The target is the HigA family addiction module antidote protein.

Target sequence: MKDLQDMVHGRKTRPAHPGEVISDILEDLEMTQTNFAEILGVSRRTVNEIIQGRRPVTVDMAIRIGKALGNGPQLWLNLQQKVDIWDAIQAHEEDYSKVTTIAS

Starting minibinder sequence: SSEVRRIALQLYELLKRKGAEKVSLSDIAPIVKDRAARQGVTPEQFYFGMRIMLHKLRKAKTLEEVVYTFRRFLRLLRLLGDAEESEEDEEQ

Structure prediction before any mutation:
Amino acid sequence: MKDLQDMVHGRKTRPAHPGEVISDILEDLEMTQTNFAEILGVSRRTVNEIIQGRRPVTVDMAIRIGKALGNGPQLWLNLQQKVDIWDAIQAHEEDYSKVTTIAS
Amino acid sequence: SSEVRRIALQLYELLKRKGAEKVSLSDIAPIVKDRAARQGVTPEQFYFGMRIMLHKLRKAKTLEEVVYTFRRFLRLLRLLGDAEESEEDEEQ
Repeated sequence: MKDLQDMVHGRKTRPAHPGEVISDILEDLEMTQTNFAEILGVSRRTVNEIIQGRRPVTVDMAIRIGKALGNGPQLWLNLQQKVDIWDAIQAHEEDYSKVTTIAS
Repeated sequence: SSEVRRIALQLYELLKRKGAEKVSLSDIAPIVKDRAARQGVTPEQFYFGMRIMLHKLRKAKTLEEVVYTFRRFLRLLRLLGDAEESEEDEEQ
């Protein structure tokens, strides 16, 4: 339990999904999801599903978004990874707790 | 808060003094840097956030619009800092 809590760094709430960040940016840029999708070369549905948190940001999408927004892919990958780790731990805590640390 | 409003006033006065089209990132960085630092962002994320903020600042006409824009900037940095902080924190 304490080891798993260290992996989420003591968080008590789910980390922000990358879609929330993207939604905020689009609002500030006054850019539609359709226009953003055209820039990314993907469907509007793909952008909408990411914004709604129903679709993960893949490596391909992180590269596309990072190029379009000029901040590279790493922020998007890190944010997706953190939410994935949180969700996995919340869903499978008992299974993960059975994994012992070698040489501890 | 009064701190947010004080910083927004400095941005507003800068916009009036220099003209919105002539304001650069180097003009706004010193005004916002100390407050932005609390959000845990990297230099690259700070600059990215400022690019978004400047886009909106150039359209702002009132102090209240500048206050709103600065609050949106802080919100964006909080979201970005959460993403960055999460990776380093989990590896430690």

Every structure and effect described here comes from a model's prediction of the interface, not from measurement.

Q: The first mutant changes binder phenylalanine 48 to tyrosine. In helix 3, Phe48 rests against the target's Ile25, Leu69 and Asn71. Which way does predicted binding move?

A: Downward. Tyr48 keeps those neighbours and hydrogen-bonds to the Leu69 backbone, but binder Arg51 loses its own bond there. The added hydroxyl may be competing with the arginine. The starting design remains the template, the best design so far on which each mutant is built.

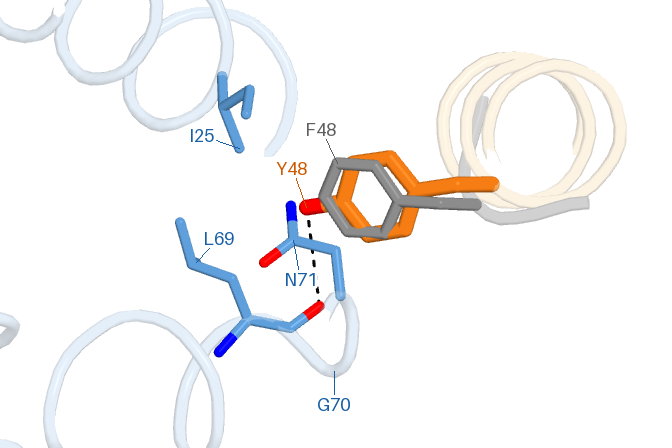
Phenylalanine 48 to tyrosine, with the old side chain in gray, the new one in orange, and target Ile25, Leu69, Gly70 and Asn71 in blue. The close-ups each come from a single predicted structure, whose polar contacts are dashed; the text follows the consensus of the predictions, so the two can differ.

Q: Binder Leu80, in helix 4, touches target Leu75, while loop residue Ser86 has no steady partner. What is the predicted effect of changing leucine 80 to proline and serine 86 to proline?

A: Negative, and strongly so. The mutant cannot be placed on the target with confidence. Proline probably disrupts helix 4, though the two changes are not tested separately.

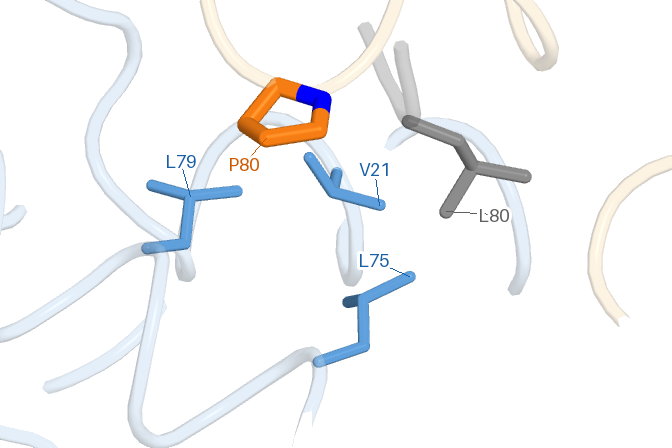
Leucine 80 to proline, laid onto the template's pose beside target Val21, Leu75 and Leu79.

Q: Lys56, in binder helix 3, lies against target Asp28. Does changing lysine 56 to tyrosine give a tighter or a looser predicted binder?

A: Much looser. Tyr56 only grazes target Asp28 and Glu30. A bulky, neutral ring seems a poor substitute for a positive charge beside these acids.

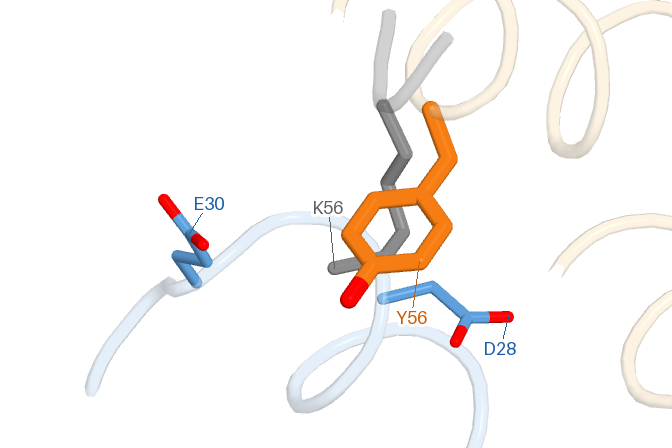
Lysine 56 to tyrosine, near target Asp28 and Glu30.

Q: Is predicted binding lost on changing binder phenylalanine 48 to aspartate, replacing the ring that meets target Ile25, Leu69 and Asn71?

A: Yes, it declines sharply. Asp48 makes only glancing contact with Asn71, the binder shifts, and its Ile52 comes against target Ile25. A short, charged side chain probably cannot cover this largely greasy patch.

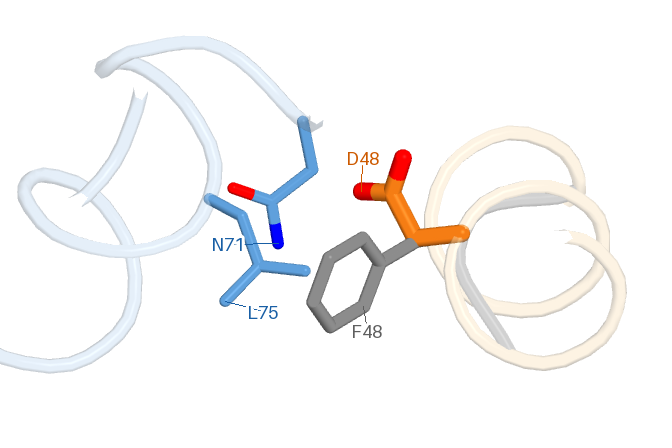
Phenylalanine 48 to aspartate, with the old binder laid onto the new pose near target Asn71 and Leu75.

Q: This mutant changes lysine 56 to arginine and alanine 83 to threonine. Binder Lys56 touches target Asp28, and Ala83, in a loop, touches target Leu79. In which direction does modelled binding go?

A: Upward, and the template takes on both changes. Arg56 forms a salt bridge with Asp28 and a hydrogen bond to the backbone of target Glu27, while Thr83 has no lasting contact. Binder His55 also gains a bond to the backbone of target Leu29, and binder Asp82 pairs with target Lys82. Arginine's broad, charged tip plausibly suits the acidic surface, but neither change can be credited alone.

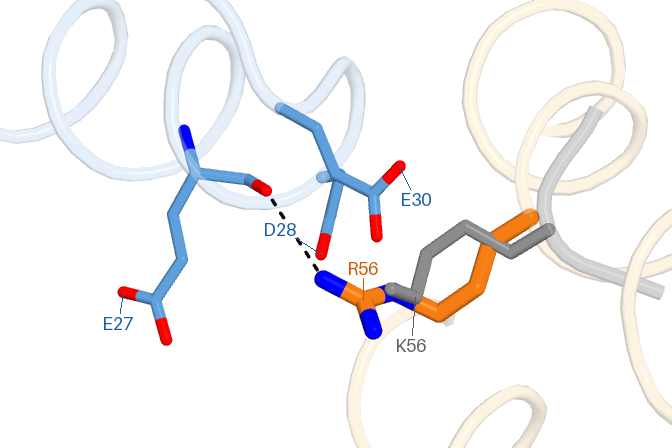
Lysine 56 to arginine, with target Glu27, Asp28 and Glu30.

Q: Binder His55, in helix 3, touches target Leu29 and bonds to its backbone. Binder Asp82, in the loop, forms salt bridges with target Arg11 and Lys82 and touches Pro15. What is the predicted effect of changing histidine 55 to phenylalanine and aspartate 82 to valine?

A: About neutral, so the template stands. Phe55 still leans on Leu29 without the hydrogen bond, and Val82 loses the salt bridges. Binder Arg56 trades its bonds to target Glu27 and Asp28 for a salt bridge with Glu30. The contacts do not explain why these losses cost so little.

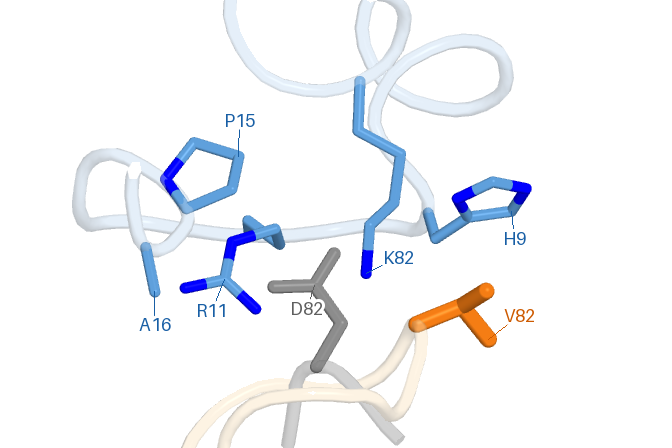
Aspartate 82 to valine, among target His9, Arg11, Pro15, Ala16 and Lys82.

Q: Binder Ile52, in helix 3, nestles among target Ile25, Asp28 and Leu29, and Leu76 reaches Ile25 from binder helix 4. Is predicted binding tighter or looser after changing isoleucine 52 to methionine and leucine 76 to phenylalanine?

A: Far looser. Met52 keeps only Ile25. Phe76 spreads over target Val21, Asp24 and Ile25, while binder Arg72, Arg75 and Leu79 each lose some packing. The ring may crowd its neighbours, or methionine may fit poorly, or both.

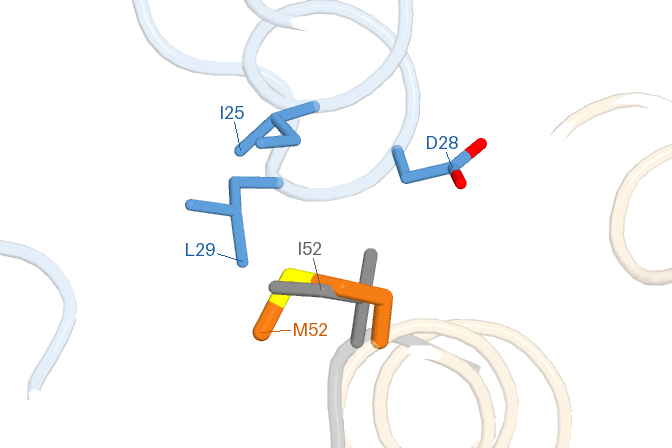
Isoleucine 52 to methionine, beside target Ile25, Asp28 and Leu29.

Q: Binder Arg56 holds target Asp28 and the backbone of Glu27. Is binding expected to suffer on changing arginine 56 to asparagine?

A: Yes, it declines. Asn56 touches Asp28 and bonds to its backbone, but the salt bridge is gone, as is binder His55's bond to target Leu29. A neutral hydrogen-bonding group apparently cannot replace the charge and reach of arginine.

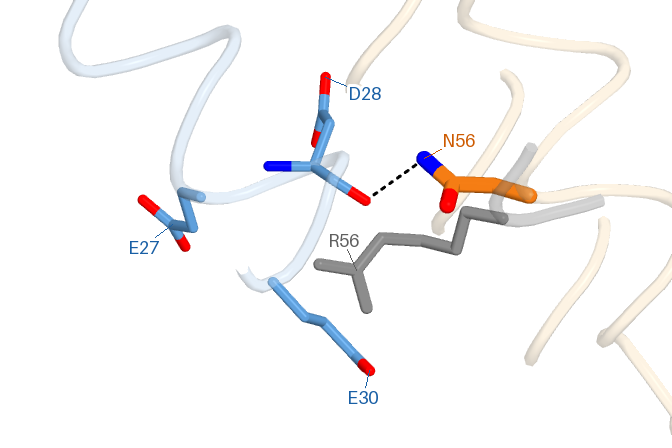
Arginine 56 to asparagine, with target Glu27, Asp28 and Glu30.

Q: Arg75, in binder helix 4, makes a salt bridge with target Asp24. Which way, if any, does changing arginine 75 to asparagine move predicted binding?

A: Neither way to speak of, and the template keeps arginine. Asn75 hardly reaches Asp24. This bridge may be dispensable because binder Arg72 also engages that acidic stretch.

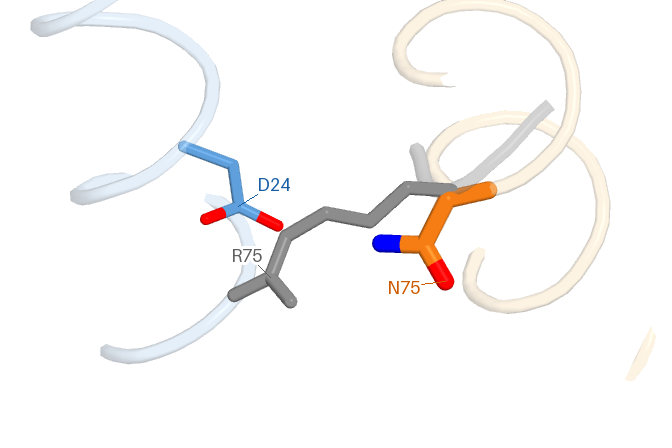
Arginine 75 to asparagine, next to target Asp24.

Q: Gly81, at the end of binder helix 4, just brushes target Lys82. What is the computed effect of changing glycine 81 to serine?

A: Neutral, and the change is not kept. Ser81 finds no stable partner, suggesting that a small side chain here has little to do with the interface.

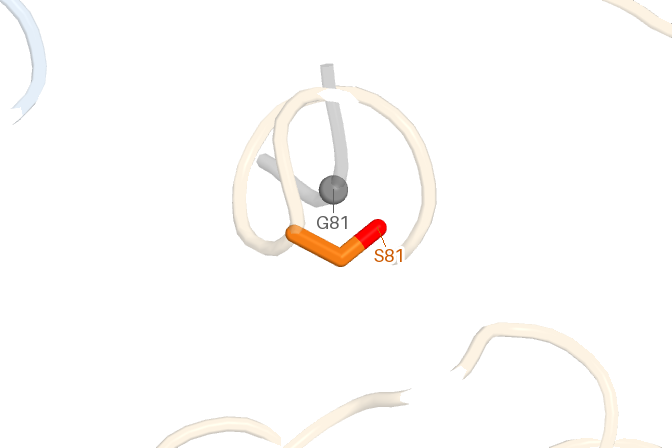
Glycine 81 to serine, with no target residue close enough to be drawn.

Q: Does changing binder isoleucine 52 to asparagine, where it meets target Ile25, Asp28 and Leu29, make a tighter or a looser predicted binder than the template?

A: Looser by a wide margin. Asn52 still touches Ile25 and gains a hydrogen bond to Asp28, but it lets go of Leu29, as methionine did. The position seems to need a hydrophobic shape that spans both Ile25 and Leu29.

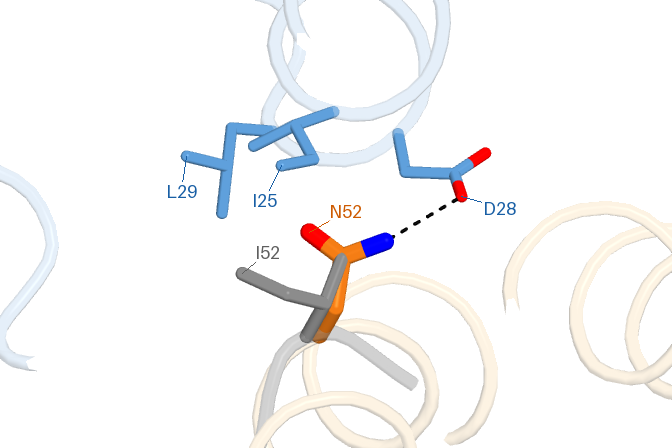
Isoleucine 52 to asparagine, beside target Ile25, Asp28 and Leu29.

Q: The binder's Leu79, in helix 4, lies across target Glu20, Val21 and Asp24. Is predicted binding lost on changing leucine 79 to lysine?

A: No, it is gained, and this mutant becomes the template. Lys79 forms salt bridges with Glu20 and Asp24 while resting against target Ala16 and Val21. Lysine likely suits this mixed surface because its carbon chain preserves packing and its tip answers the acids.

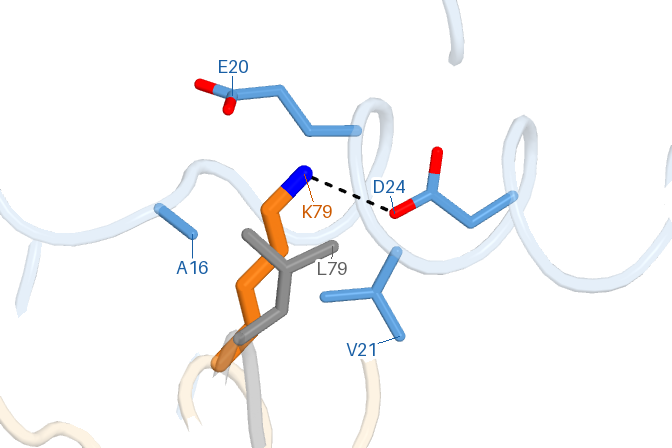
Leucine 79 to lysine, with target Ala16, Glu20, Val21 and Asp24.

Q: Binder His55 sits against target Leu29 and bonds to its backbone. Where does changing histidine 55 to arginine send modelled binding?

A: Downward. Arg55 touches Leu29 without the hydrogen bond, and binder Ile52 slips off target Ile25. The earlier mutant carrying Phe55 also lacked that bond yet held level, so a ring against Leu29 may matter more than the bond, although that mutant had a second change.

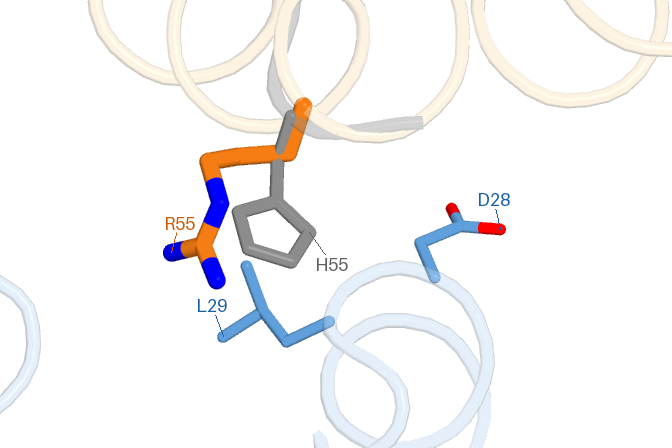
Histidine 55 to arginine, near target Asp28 and Leu29.

Q: Binder Lys79 pairs with target Glu20 and Asp24, and binder Asp82 with target Arg11 and Lys82. What is the predicted effect of changing lysine 79 to threonine and aspartate 82 to asparagine?

A: Strongly negative. Both new residues merely skim the target, and their salt bridges vanish. Losing Asp82 was tolerated in an earlier pair, which points toward Lys79 as the larger loss, but this mutant cannot separate them.

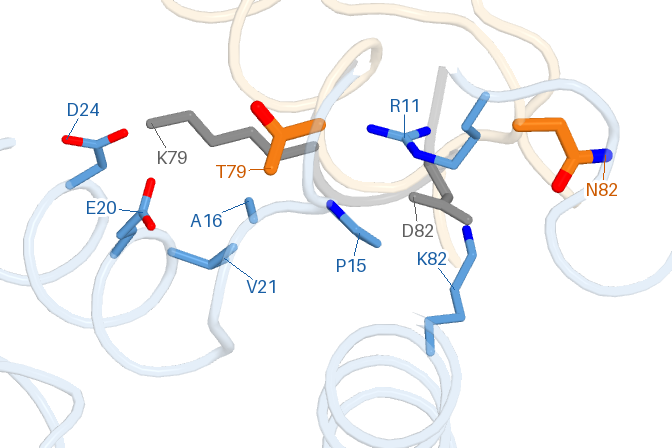
Lysine 79 to threonine and aspartate 82 to asparagine, with target residues including Arg11, Glu20, Asp24 and Lys82.

Q: Is binding expected to tighten or loosen on changing binder arginine 56 to glutamate, where it bonds to target Glu27 and Asp28?

A: It loosens greatly. Glu56 lies against Asp28 with its negative charge close to target Glu30, so repulsion is the likely cause. Farther away, binder Asp82 loses its salt bridge with target Arg11.

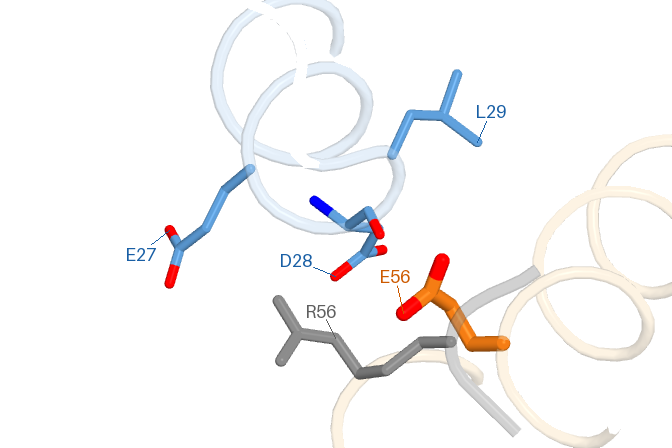
Arginine 56 to glutamate, with target Glu27, Asp28 and Leu29.

Q: Thr83, in the binder's loop, makes faint contact with target Arg11. Does changing threonine 83 to tyrosine cost any predicted binding?

A: No, it is roughly preserved, and the template keeps threonine. Tyr83 settles against target His9, and the backbone of binder Gly81 bonds to target Lys82, but binder Asp82 releases Arg11. The gains and losses may cancel.

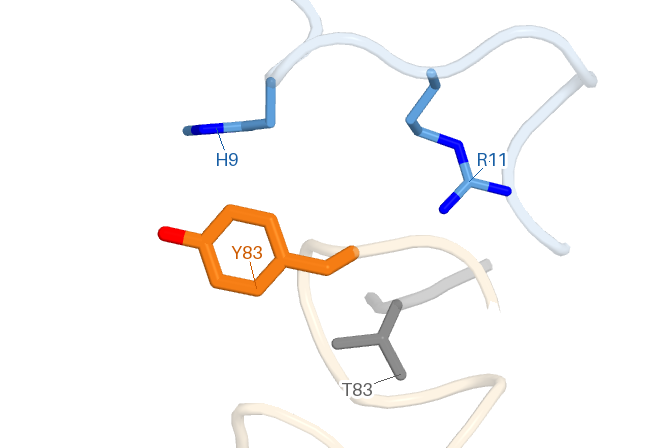
Threonine 83 to tyrosine, near target His9 and Arg11.

Q: Binder Leu80 meets target Leu75 from helix 4. Which way does predicted binding go on changing leucine 80 to methionine?

A: Upward, and Met80 joins the template. It touches the same Leu75, while binder Arg72 loses some packing against target Asp28, so the contacts offer no clear explanation. Perhaps the more flexible side chain fits a little differently.

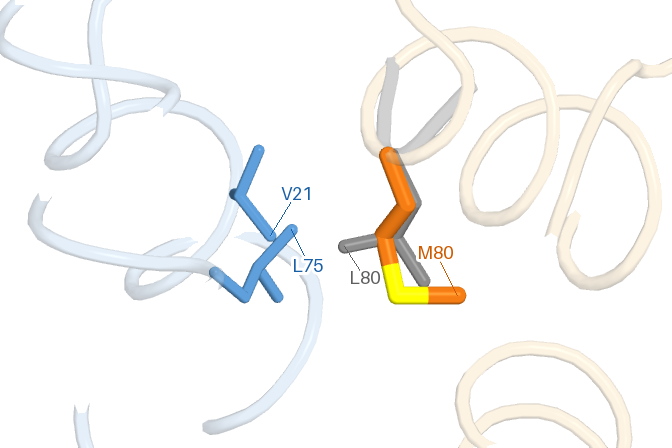
Leucine 80 to methionine, beside target Val21 and Leu75.

Q: Binder Arg56 bonds to target Glu27 and Asp28. Arg72, in binder helix 4, forms salt bridges with both and bonds to the backbone of target Asp24. What is the computed effect of changing arginine 56 to lysine and arginine 72 to glutamate?

A: Negative, by a lot. Lys56 keeps the bridge to Asp28, but Glu72 has no steady hold on the target, and binder Arg75 loses its bridge to Asp24. Reversing a charge that faces acids is the likelier culprit, though it is not tested alone.

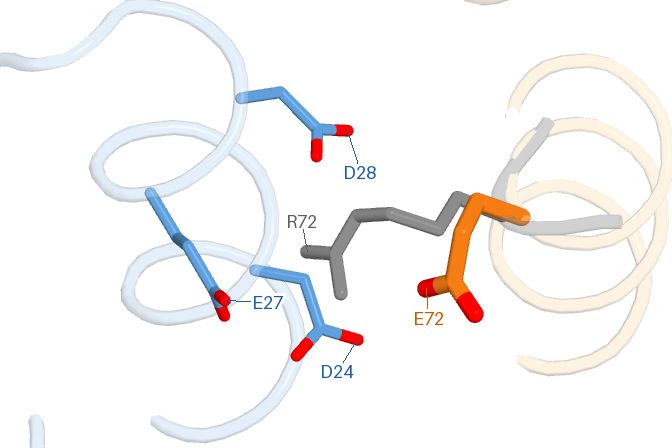
Arginine 72 to glutamate, with target Asp24, Glu27 and Asp28.

Q: Binder Phe48 now touches target Trp76 as well as Ile25, Leu69 and Asn71. Does changing phenylalanine 48 to serine give a tighter or a looser predicted binder?

A: Looser, so the template is unchanged. Ser48 hydrogen-bonds to Asn71 and the Leu69 backbone but gives up the packing against Ile25, Leu69 and Trp76. Together with tyrosine and aspartate, this suggests that the patch prefers a large, wholly nonpolar side chain.

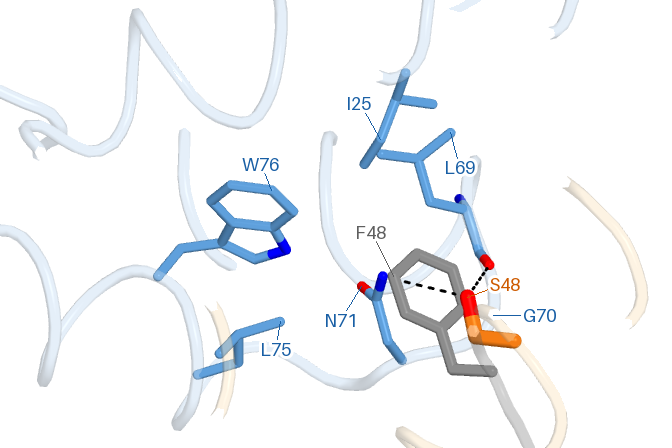
Phenylalanine 48 to serine, with target residues including Ile25, Leu69, Asn71 and Trp76.

The best design overall carries lysine 56 to arginine, leucine 79 to lysine, leucine 80 to methionine and alanine 83 to threonine. Its interface is modelled with confidence, and its predicted binding is far better than that of the start.

Final sequence: SSEVRRIALQLYELLKRKGAEKVSLSDIAPIVKDRAARQGVTPEQFYFGMRIMLHRLRKAKTLEEVVYTFRRFLRLLRKMGDTEESEEDEEQ

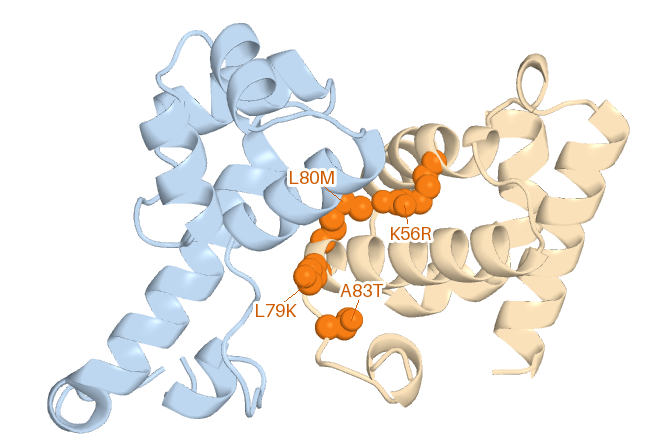
The whole final complex, with the target in pale blue, the binder in pale orange and the side chains that differ from the start as orange spheres.

For this target, the predictions favor a hydrophobic centre bordered by positive charge, presented on binder helices 3 and 4. In the centre, they favor a nonpolar ring at binder position 48 against target Ile25, Leu69 and Trp76, and isoleucine at 52 spanning target Ile25 and Leu29. Methionine at 80 ranks above leucine against target Leu75. Binder His55 and Leu76 complete the packing, and Arg51 bonds to the backbone of target Leu69.

Along the target's acidic stretch from Glu20 to Glu30, the favored side chains are long and positive: arginine at binder positions 56 and 72 and lysine at 79, with the untested Lys59 pairing with Glu30. Binder positions 75, 81 and 83 appear more forgiving, while the evidence on Asp82 comes only from paired changes.

The predictions argue against acidic residues facing that stretch, uncharged replacements at 56, arginine at 55, polar groups at 48 or 52, and probably proline within helix 4. They also give no reason to chase hydrogen bonds for their own sake, since mutants at 48, 52 and 56 each make a new one and still rank below the template.